Side-chain edits in a minibinder for an ECF sigma factor

The starting design is a helical minibinder of 72 residues that lies against a largely nonpolar, helical surface of its target, an ECF-subfamily RNA polymerase sigma-70 factor from Bacteroidota.

Target sequence: MQIFPLEVIFNEYYERLVYFSLKILDDKQDAEDAVQEAFVRYWNNKDNVSQELHSIRSYLYAAVKSISLNVIRHRQVVKNFEQQALSPAAENQIINNIIQAEVLTKICKAMATLPDACRRISRMGYIDGMKNLEIAKELGISVNTVKSQKLKGLKILRMKLIPDLIVSIYLLAMNWP

Starting binder sequence: SNDDELSEEEQAELKRIYKASMKIFRIIKKKIEKLKDTDPALYKKYSAAHLYNKNLSKALFGEFAAADPDPD

Structure prediction before any mutation:
């Protein structure tokens, strides 16, 4: 089994991983720092990671997700200790980042309940940022099958999560003065 | 064919749901903004809940629904 050169993996995934981290962190420098740390973790553990592209990609996305969520948790701790010193704009940015992380967490938990084929393809496309052709090539299936499984996964996610939206909207309306 | 697994009618319905949800969120936001000066604590609570619901809806009906442009 050949080991992929780090440069090839970096050139292929750096921007995708930064994009993924930005959904959580909404700060380019923090997102790039999280991605850099993920690559350092991969390099230090590459002997324990299968040298197949999907395994390396899955490792990197999991690492970026873990690092990014820890940054969010640290921001909340800092906000609690420095709350009187923060400007309203800085406080709103921290709150927005927490909410974005909570939404992503909710979606990932719902994805874990999808049927196996639909789940894998949905994570590869919606979370890992893979294009339909890349998913098709990796799994040895047609692009049309990838598209249909992503749409099936999305339809199921909507069915699972729309009730939560409706209940939340209703509670806002009921508690309105 | 494989291209018809989500019909044109279903795709159009998803777009209608997305547009309707964004309109509803805009109405709710206007109501919440009226609390900013009169009940700041409730304003913060409702603003957080509103943003959560808006971001979840954007993911389910916007970002995830956007077709990946075929790079080929």
């Amino acid at each position: 089994m050949q080991i992929f050169p780090l440069e090839v993996i970096f050139n292929e995934y750096y921007e995708r991983l930064v994009y993924f981290s930005l959904k959580i962190l909404d700060d380019k420098q923090d997102a790039e720092d999280a991605v850099q740390e993920a690559f350092v973790r991969y390099w230090n553990n590459k002997d324990n990671v299968s040298q197949e592209l999907h395994s390396i990609r899955s490792y990197l996305y999991a690492a970026v997700k873990s690092i990014s969520l820890n940054v969010i948790r640290h921001r909340q701790v800092v906000k609690n200790f420095e709350q009187q010193a923060l400007s309203p704009a800085a406080e709103n940015q921290i709150i927005n980042n927490i909410i974005q992380a909570e939404v992503l967490t909710k979606i990932c938990k719902a994805m874990a309940t999808l049927p196996d084929a639909c789940r894998r393809i949905s994570r590869m496309g919606y979370i890992d940022g893979m294009k339909n052709l890349e998913i098709a090539k990796e799994l040895g299936i047609s692009v049309n099958t990838v598209k249909s499984q992503k749409l099936k996964g999305l339809k199921i996610l909507r069915m699972k999560l729309i009730p939560d939206l409706i209940v939340s909207i209703y509670l806002l309306a009921m508690n309105w003065p | 064919s494989n291209d018809d697994e989500l019909s044109e009618e279903e795709q159009a319905e998803l777009k209608r749901i997305y547009k309707a949800s964004m309109k509803i969120f805009r109405i709710i936001k206007k109501k919440i903004e009226k609390l900013k000066d009169t009940d700041p604590a409730l304003y913060k609570k409702y603003s957080a809940a509103h943003l959560y619901n808006k971001n979840l809806s954007k993911a389910l009906f916007g970002e995830f629904a956007a077709a990946d442009p075929d790079p080929d």

The binder's first helix meets target Ile169 and Trp176. Its second helix runs across the site, placing Tyr52 and Leu56 against target Val103 and Leu60 against target Leu157 and Leu161, while a third helix reaches target Leu154. All structures and binding effects here are computed, and none has been measured.

The first trial changes binder Ala48 to Leu and Leu56 to Val. This form is predicted to grip the target less tightly than the starting design, which remains the current lead. Ala48 only grazes target Ile99, whereas Leu56 rests on target Val103 and Ile107. The variant has no reliable modeled placement, so crowding at 48 and lost reach at 56 are only possible explanations.

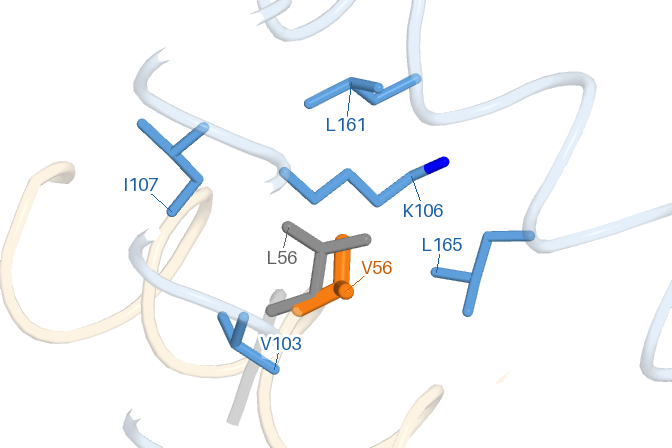
Binder Leu56 to Val near target Val103 and Ile107, with the old side chain gray, the new one orange and target residues blue. Dashes in these pictures mark polar contacts in a single prediction; the discussion ignores those that don't recur across predictions.

The next trial changes binder Glu5 to Asp and Leu60 to Phe. The computed verdict is strongly destabilizing for binding. Glu5 has no lasting target contact, but Leu60 nestles against target Leu157 and Leu161, and its backbone hydrogen-bonds to target Arg158. A rigid ring may fit poorly there, though no dependable structure shows this.

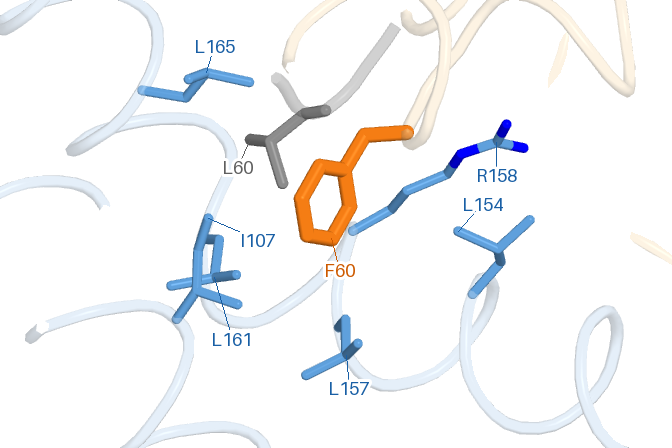
Binder Leu60 to Phe among target Leu157, Arg158 and Leu161.

With binder Leu14 changed to Tyr and Lys31 to Arg, modeling suggests that affinity stays about the same. Tyr14 lies against target Arg158, which leucine only brushed, and Arg31 keeps a long, positive side chain on target Trp176. Elsewhere, binder Phe64 leaves target Met111. Neither edit is kept.

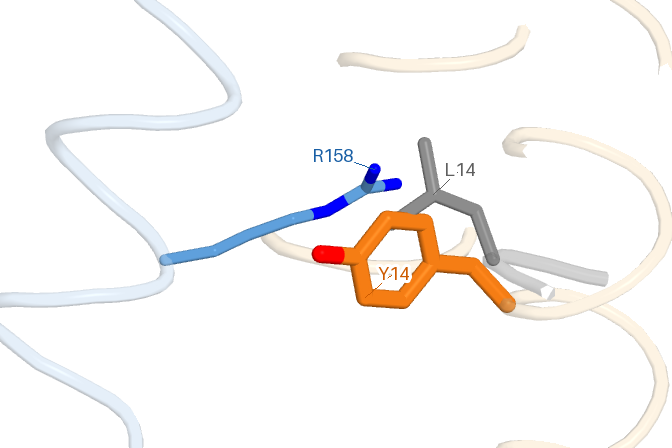
Binder Leu14 to Tyr beside target Arg158.

Once Leu56 is changed to Ser and Asp68 to Pro, the binder is expected to hold far more loosely than the current lead. Small, polar serine is a poor substitute for leucine against target Val103 and Ile107. Proline could also disturb the loop where Asp68 touches target Lys131 and hydrogen-bonds to the backbone of target Asn132. The variant's placement is uncertain, and either edit could be responsible.

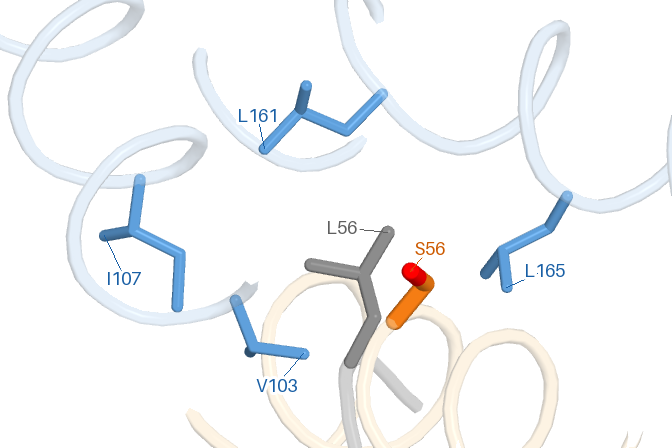
Binder Leu56 to Ser, overlaid on the earlier pose, near target Val103 and Ile107.

The Asn53 to Leu form of the binder is predicted to grip less tightly. Asn53 touches target Leu165 and hydrogen-bonds to target Ser168. Leucine is similar in size but its side chain cannot make that bond. Although no trustworthy pose emerges, this lone edit suggests that a polar partner for the serine is useful.

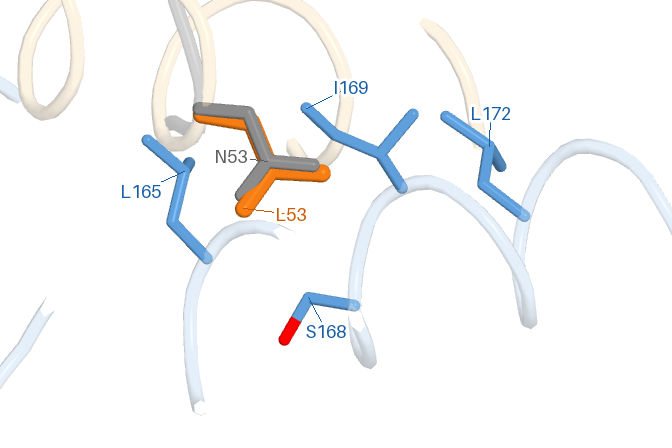
Binder Asn53 to Leu near target Leu165 and Ser168.

For binder Lys31 to Leu together with Tyr52 to His, the predicted effect on binding is strongly destabilizing. Lys31 lies along target Trp176, and Tyr52 spans target Ile99, Glu102 and Val103. The smaller, more polar histidine may cover that patch poorly, but the new contacts are unresolved and Leu31 may share the blame.

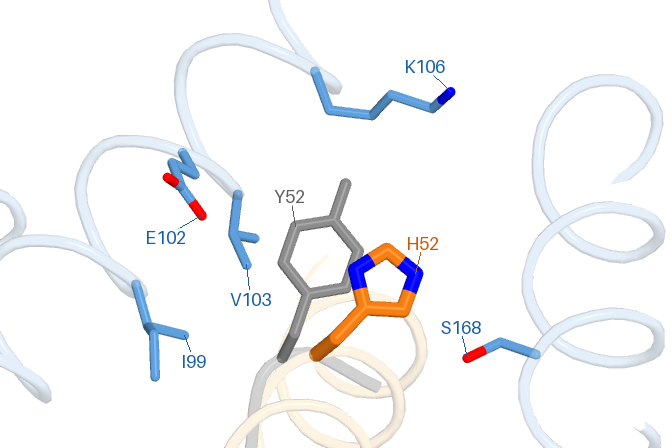
Binder Tyr52 to His, overlaid on the earlier pose, near target Ile99, Glu102 and Val103.

When binder Tyr52 changes to Asn and Pro71 to Gln, modeling suggests a large loss of affinity. Asparagine removes the ring that covers target Ile99 and Val103, while glutamine replaces a proline touching target Leu133. No clear binding arrangement results. Both replacements of Tyr52 accompany large losses, hinting that its broad ring matters, though neither is tested alone.

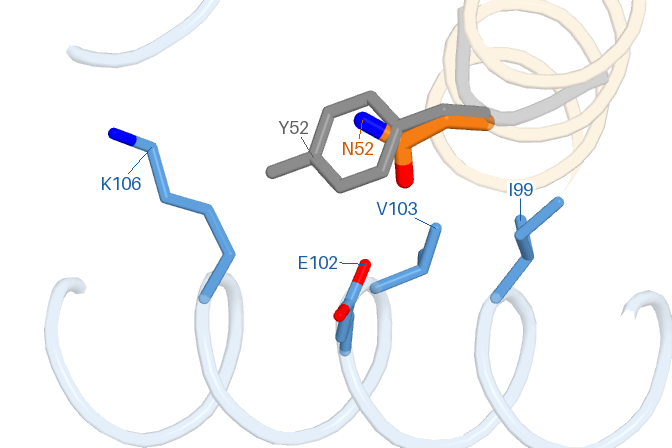
Binder Tyr52 to Asn, overlaid on the earlier pose, near target Ile99, Glu102 and Val103.

Once Ser57 is changed to Val, the binder is expected to hold more loosely than the current lead. Serine only skims target Leu165, and the variant cannot be placed reliably, so the contacts do not explain the result. Loss of the hydroxyl is one possibility.

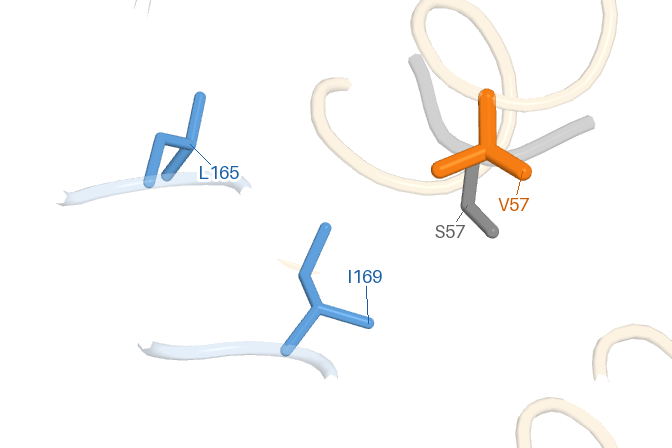
Binder Ser57 to Val near target Leu165 and Ile169.

The binder carrying Tyr46 to Lys and Gly62 to Pro is predicted to grip far more tightly, and it becomes the current lead. Like the tyrosine, Lys46 touches target Leu172 and Trp176 and hydrogen-bonds to the backbone of target Asn175. Pro62 meets target Leu154, where glycine had no steady contact, and its ring may also stiffen the start of the third helix.

The whole binder shifts as well. Its Ile17 reaches target Ile162, its Lys31 hydrogen-bonds to the backbone of target Ala173, and its Ala59 backbone bonds to target Tyr126. Binder Tyr52, Asn55 and Leu56 lose their respective packing against target Ile99, Val103 and Ile107. The gain cannot be assigned to either edit alone.

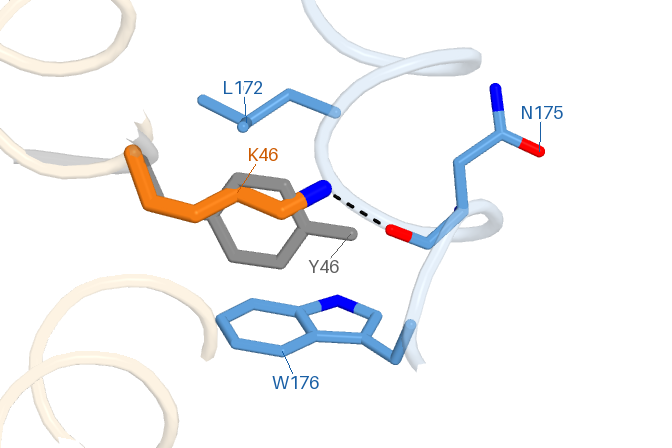
Binder Tyr46 to Lys near target Leu172, Asn175 and Trp176.

The next edit is binder Phe25 to Leu. The computed verdict is stabilizing for binding, and the edit joins the current lead. Both side chains touch target Ile169, so the smaller leucine may simply fit that nonpolar spot better. The backbone of binder Asp3 gains a hydrogen bond to target Lys155, while binder Lys31 loses its bond to target Ala173 and binder Lys46 leaves target Leu172.

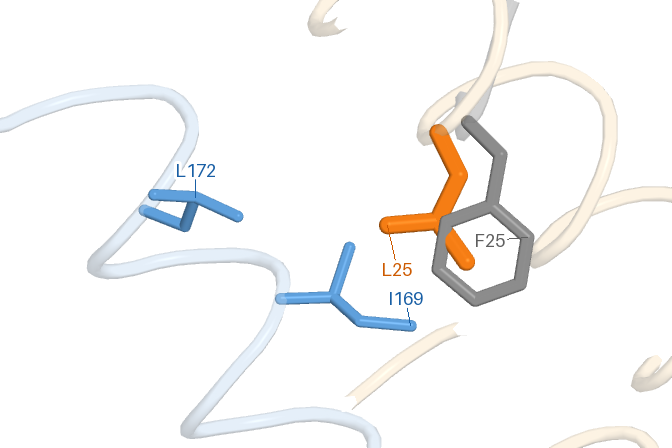
Binder Phe25 to Leu near target Ile169 and Leu172.

On changing binder Leu25 to Lys, modeling suggests that affinity falls sharply, so leucine stays. Lysine still reaches target Ile169, but binder Ile28 loses touch with target Ala173. The likely cost is bringing a charge to a nonpolar patch: a contact can persist even when its chemistry is unfavorable.

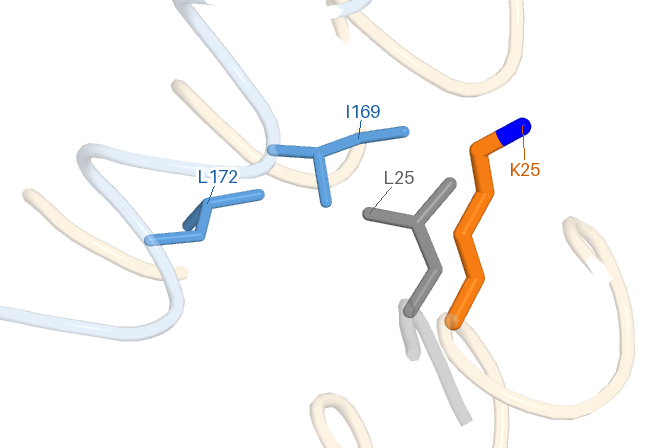
Binder Leu25 to Lys near target Ile169 and Leu172.

Once Asn55 is changed to Leu and Ser57 to Thr, the binder is expected to grip more tightly than the current lead, and both edits are carried forward. Position 55 trades a hydrogen bond to target Gln100 for packing against target Gln100 and Val103. Thr57 settles against target Leu165 and, unlike valine, retains a hydroxyl. Fuller nonpolar coverage plausibly helps, although the two contributions cannot be separated.

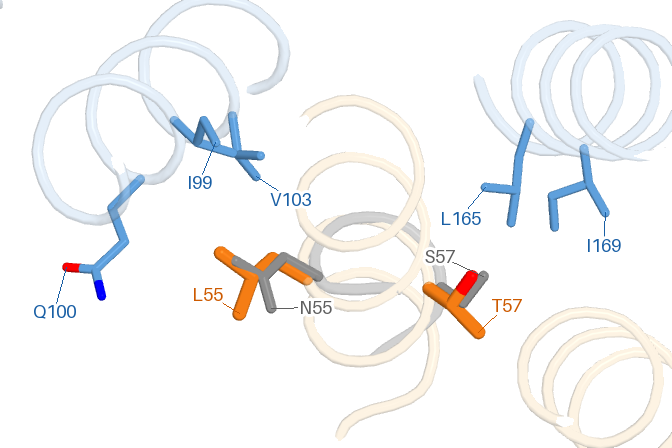
Binder Asn55 to Leu and Ser57 to Thr near target Gln100, Val103 and Leu165.

The binder with Leu60 changed to Met and Pro62 to Glu is predicted to grip far less tightly. Flexible methionine replaces the branched side chain against target Leu157 and Leu161, and charged glutamate replaces the ring against target Leu154. Either could loosen this nonpolar region, but the modeled complex is too uncertain to say which.

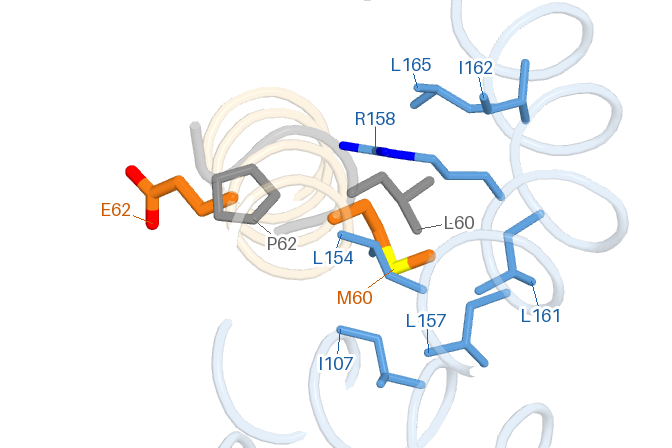
Binder Leu60 to Met and Pro62 to Glu, overlaid on the earlier pose, near target Leu154, Leu157 and Leu161.

For binder Leu6 to Asp, the computed verdict is roughly neutral, and the current lead is unchanged. Leu6 sits in a loop and touches target Leu151, while aspartate finds no steady partner. That peripheral contact appears to contribute little.

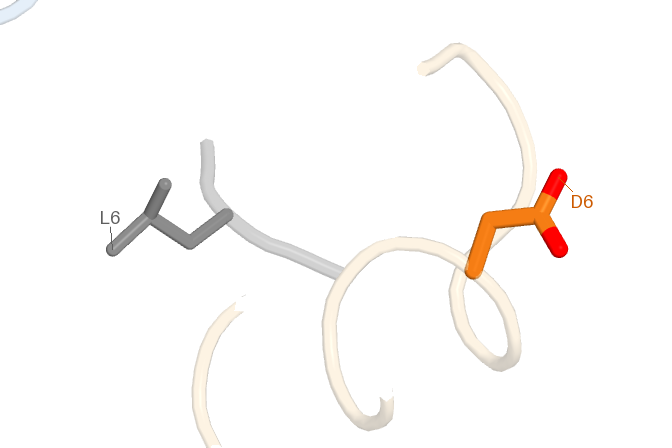
Binder Leu6 to Asp, with the old binder overlaid on the new pose and no target residue near enough to draw.

With binder Leu6 changed to Val and Lys31 to Phe, modeling suggests a steep drop in affinity. The original residues touch target Leu151 and Trp176, respectively, and their replacements cannot be located with confidence. Since position 6 tolerates aspartate, suspicion falls on the bulky, uncharged Phe31, though this remains an inference.

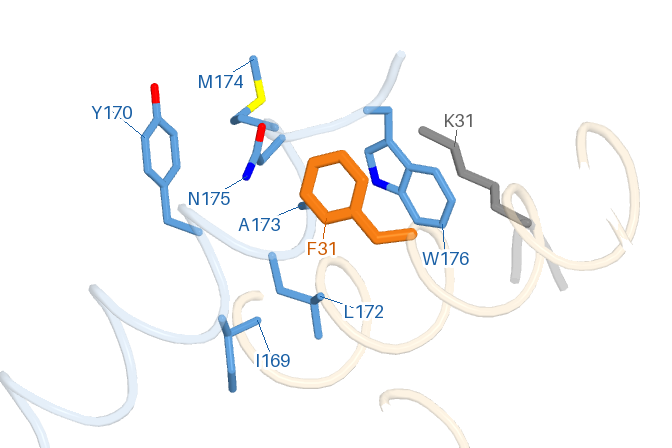
Binder Lys31 to Phe, overlaid on the earlier pose, near target Ala173 and Trp176.

Once Ile28 is changed to Leu, the binder is expected to hold about as tightly as the current lead. Leucine keeps the contacts with target Leu172 and Ala173 and adds target Trp176. However, binder Leu56 loses target Ile107, a contact the current lead has regained. These changes may offset each other, and the edit is not kept.

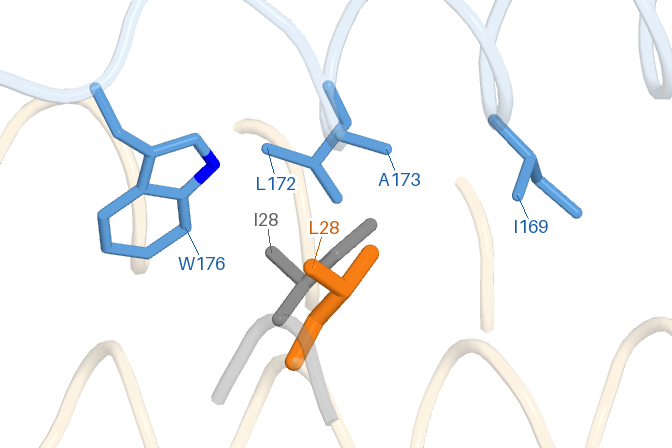
Binder Ile28 to Leu near target Leu172, Ala173 and Trp176.

The binder carrying Leu42 to Ile and Leu51 to Phe is predicted to grip about as tightly as the current lead, which stays in place. Position 42 still touches target Pro177, and position 51 still meets target Asn96 and Ile99. Both spots seem to accept more than one nonpolar shape.

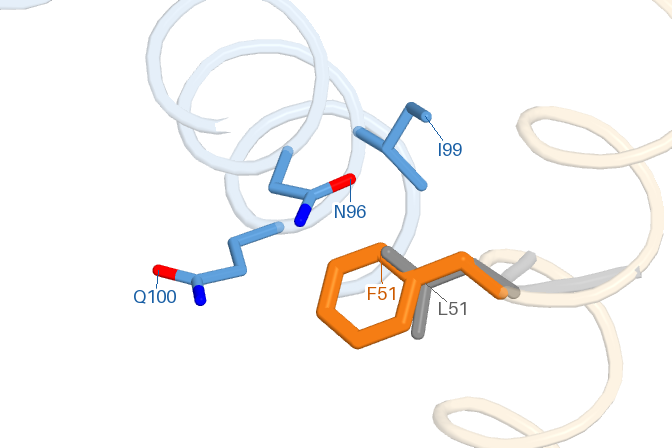
Binder Leu51 to Phe near target Asn96, Ile99 and Gln100.

Another trial changes binder Leu35 to Pro and Phe61 to Tyr. The predicted effect on binding is strongly destabilizing. Leu35 rests on target Trp176 from the first helix, which proline could distort. Phe61 touches target Ile162, where an added hydroxyl may lack a partner. Without a credible pose, both explanations remain open.

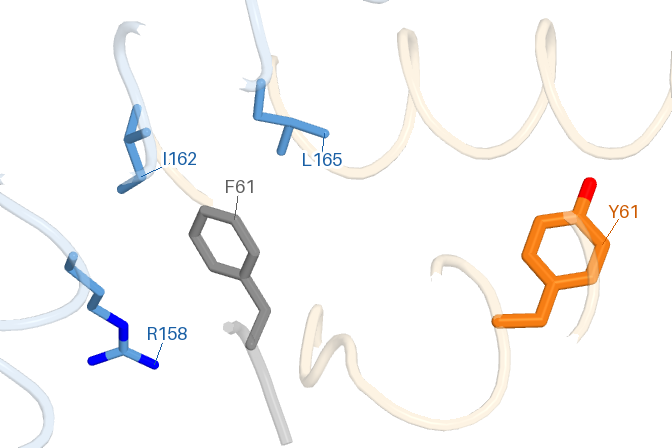
Binder Phe61 to Tyr, overlaid on the earlier pose, near target Arg158, Ile162 and Leu165.

The best design overall carries Phe25 to Leu, Tyr46 to Lys, Asn55 to Leu, Ser57 to Thr and Gly62 to Pro. It is predicted to bind far better than the start, and its interface is modeled with confidence.

Final binder sequence: SNDDELSEEEQAELKRIYKASMKILRIIKKKIEKLKDTDPALYKKKSAAHLYNKLLTKALFPEFAAADPDPD

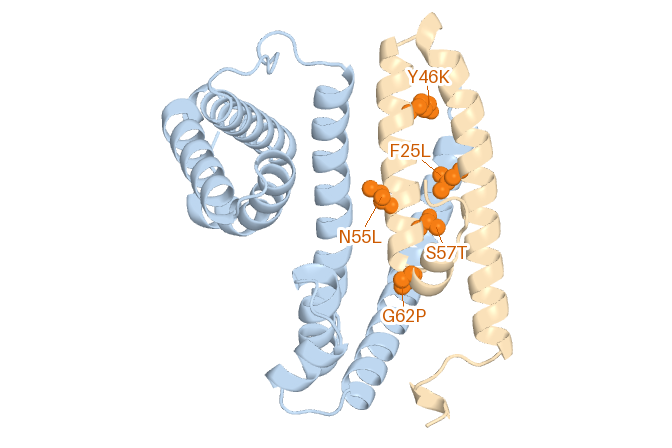
The whole final complex, with the target pale blue, the binder pale orange and side chains that differ from the start as orange spheres.

Against this target, the predictions favor closely fitted nonpolar side chains along the binder's second helix. An aromatic Tyr52 and leucines at 55 and 56 cover the patch formed by target Ile99, Val103 and Ile107, while binder Leu60 meets target Leu157 and Leu161. Just beyond, binder Phe61 and Pro62 cover target Ile162 and Leu154. On the first helix, they favor leucine at 25 against target Ile169, isoleucine or leucine at 28, and Leu35 with lysine or arginine at 31 around target Trp176.

The favored polar groups are binder Asn53 facing target Ser168, Lys46 reaching the backbone of target Asn175, and a small hydroxyl-bearing residue at 57 beside target Leu165. Binder positions 6, 14, 42 and 51 appear more forgiving. Single edits argue against lysine at 25, leucine at 53 and valine at 57. Paired edits argue, less conclusively, against shrinking 52 or 56, reshaping Leu60, making 31 nonpolar, adding polarity at 61 or 62, or putting proline at 35.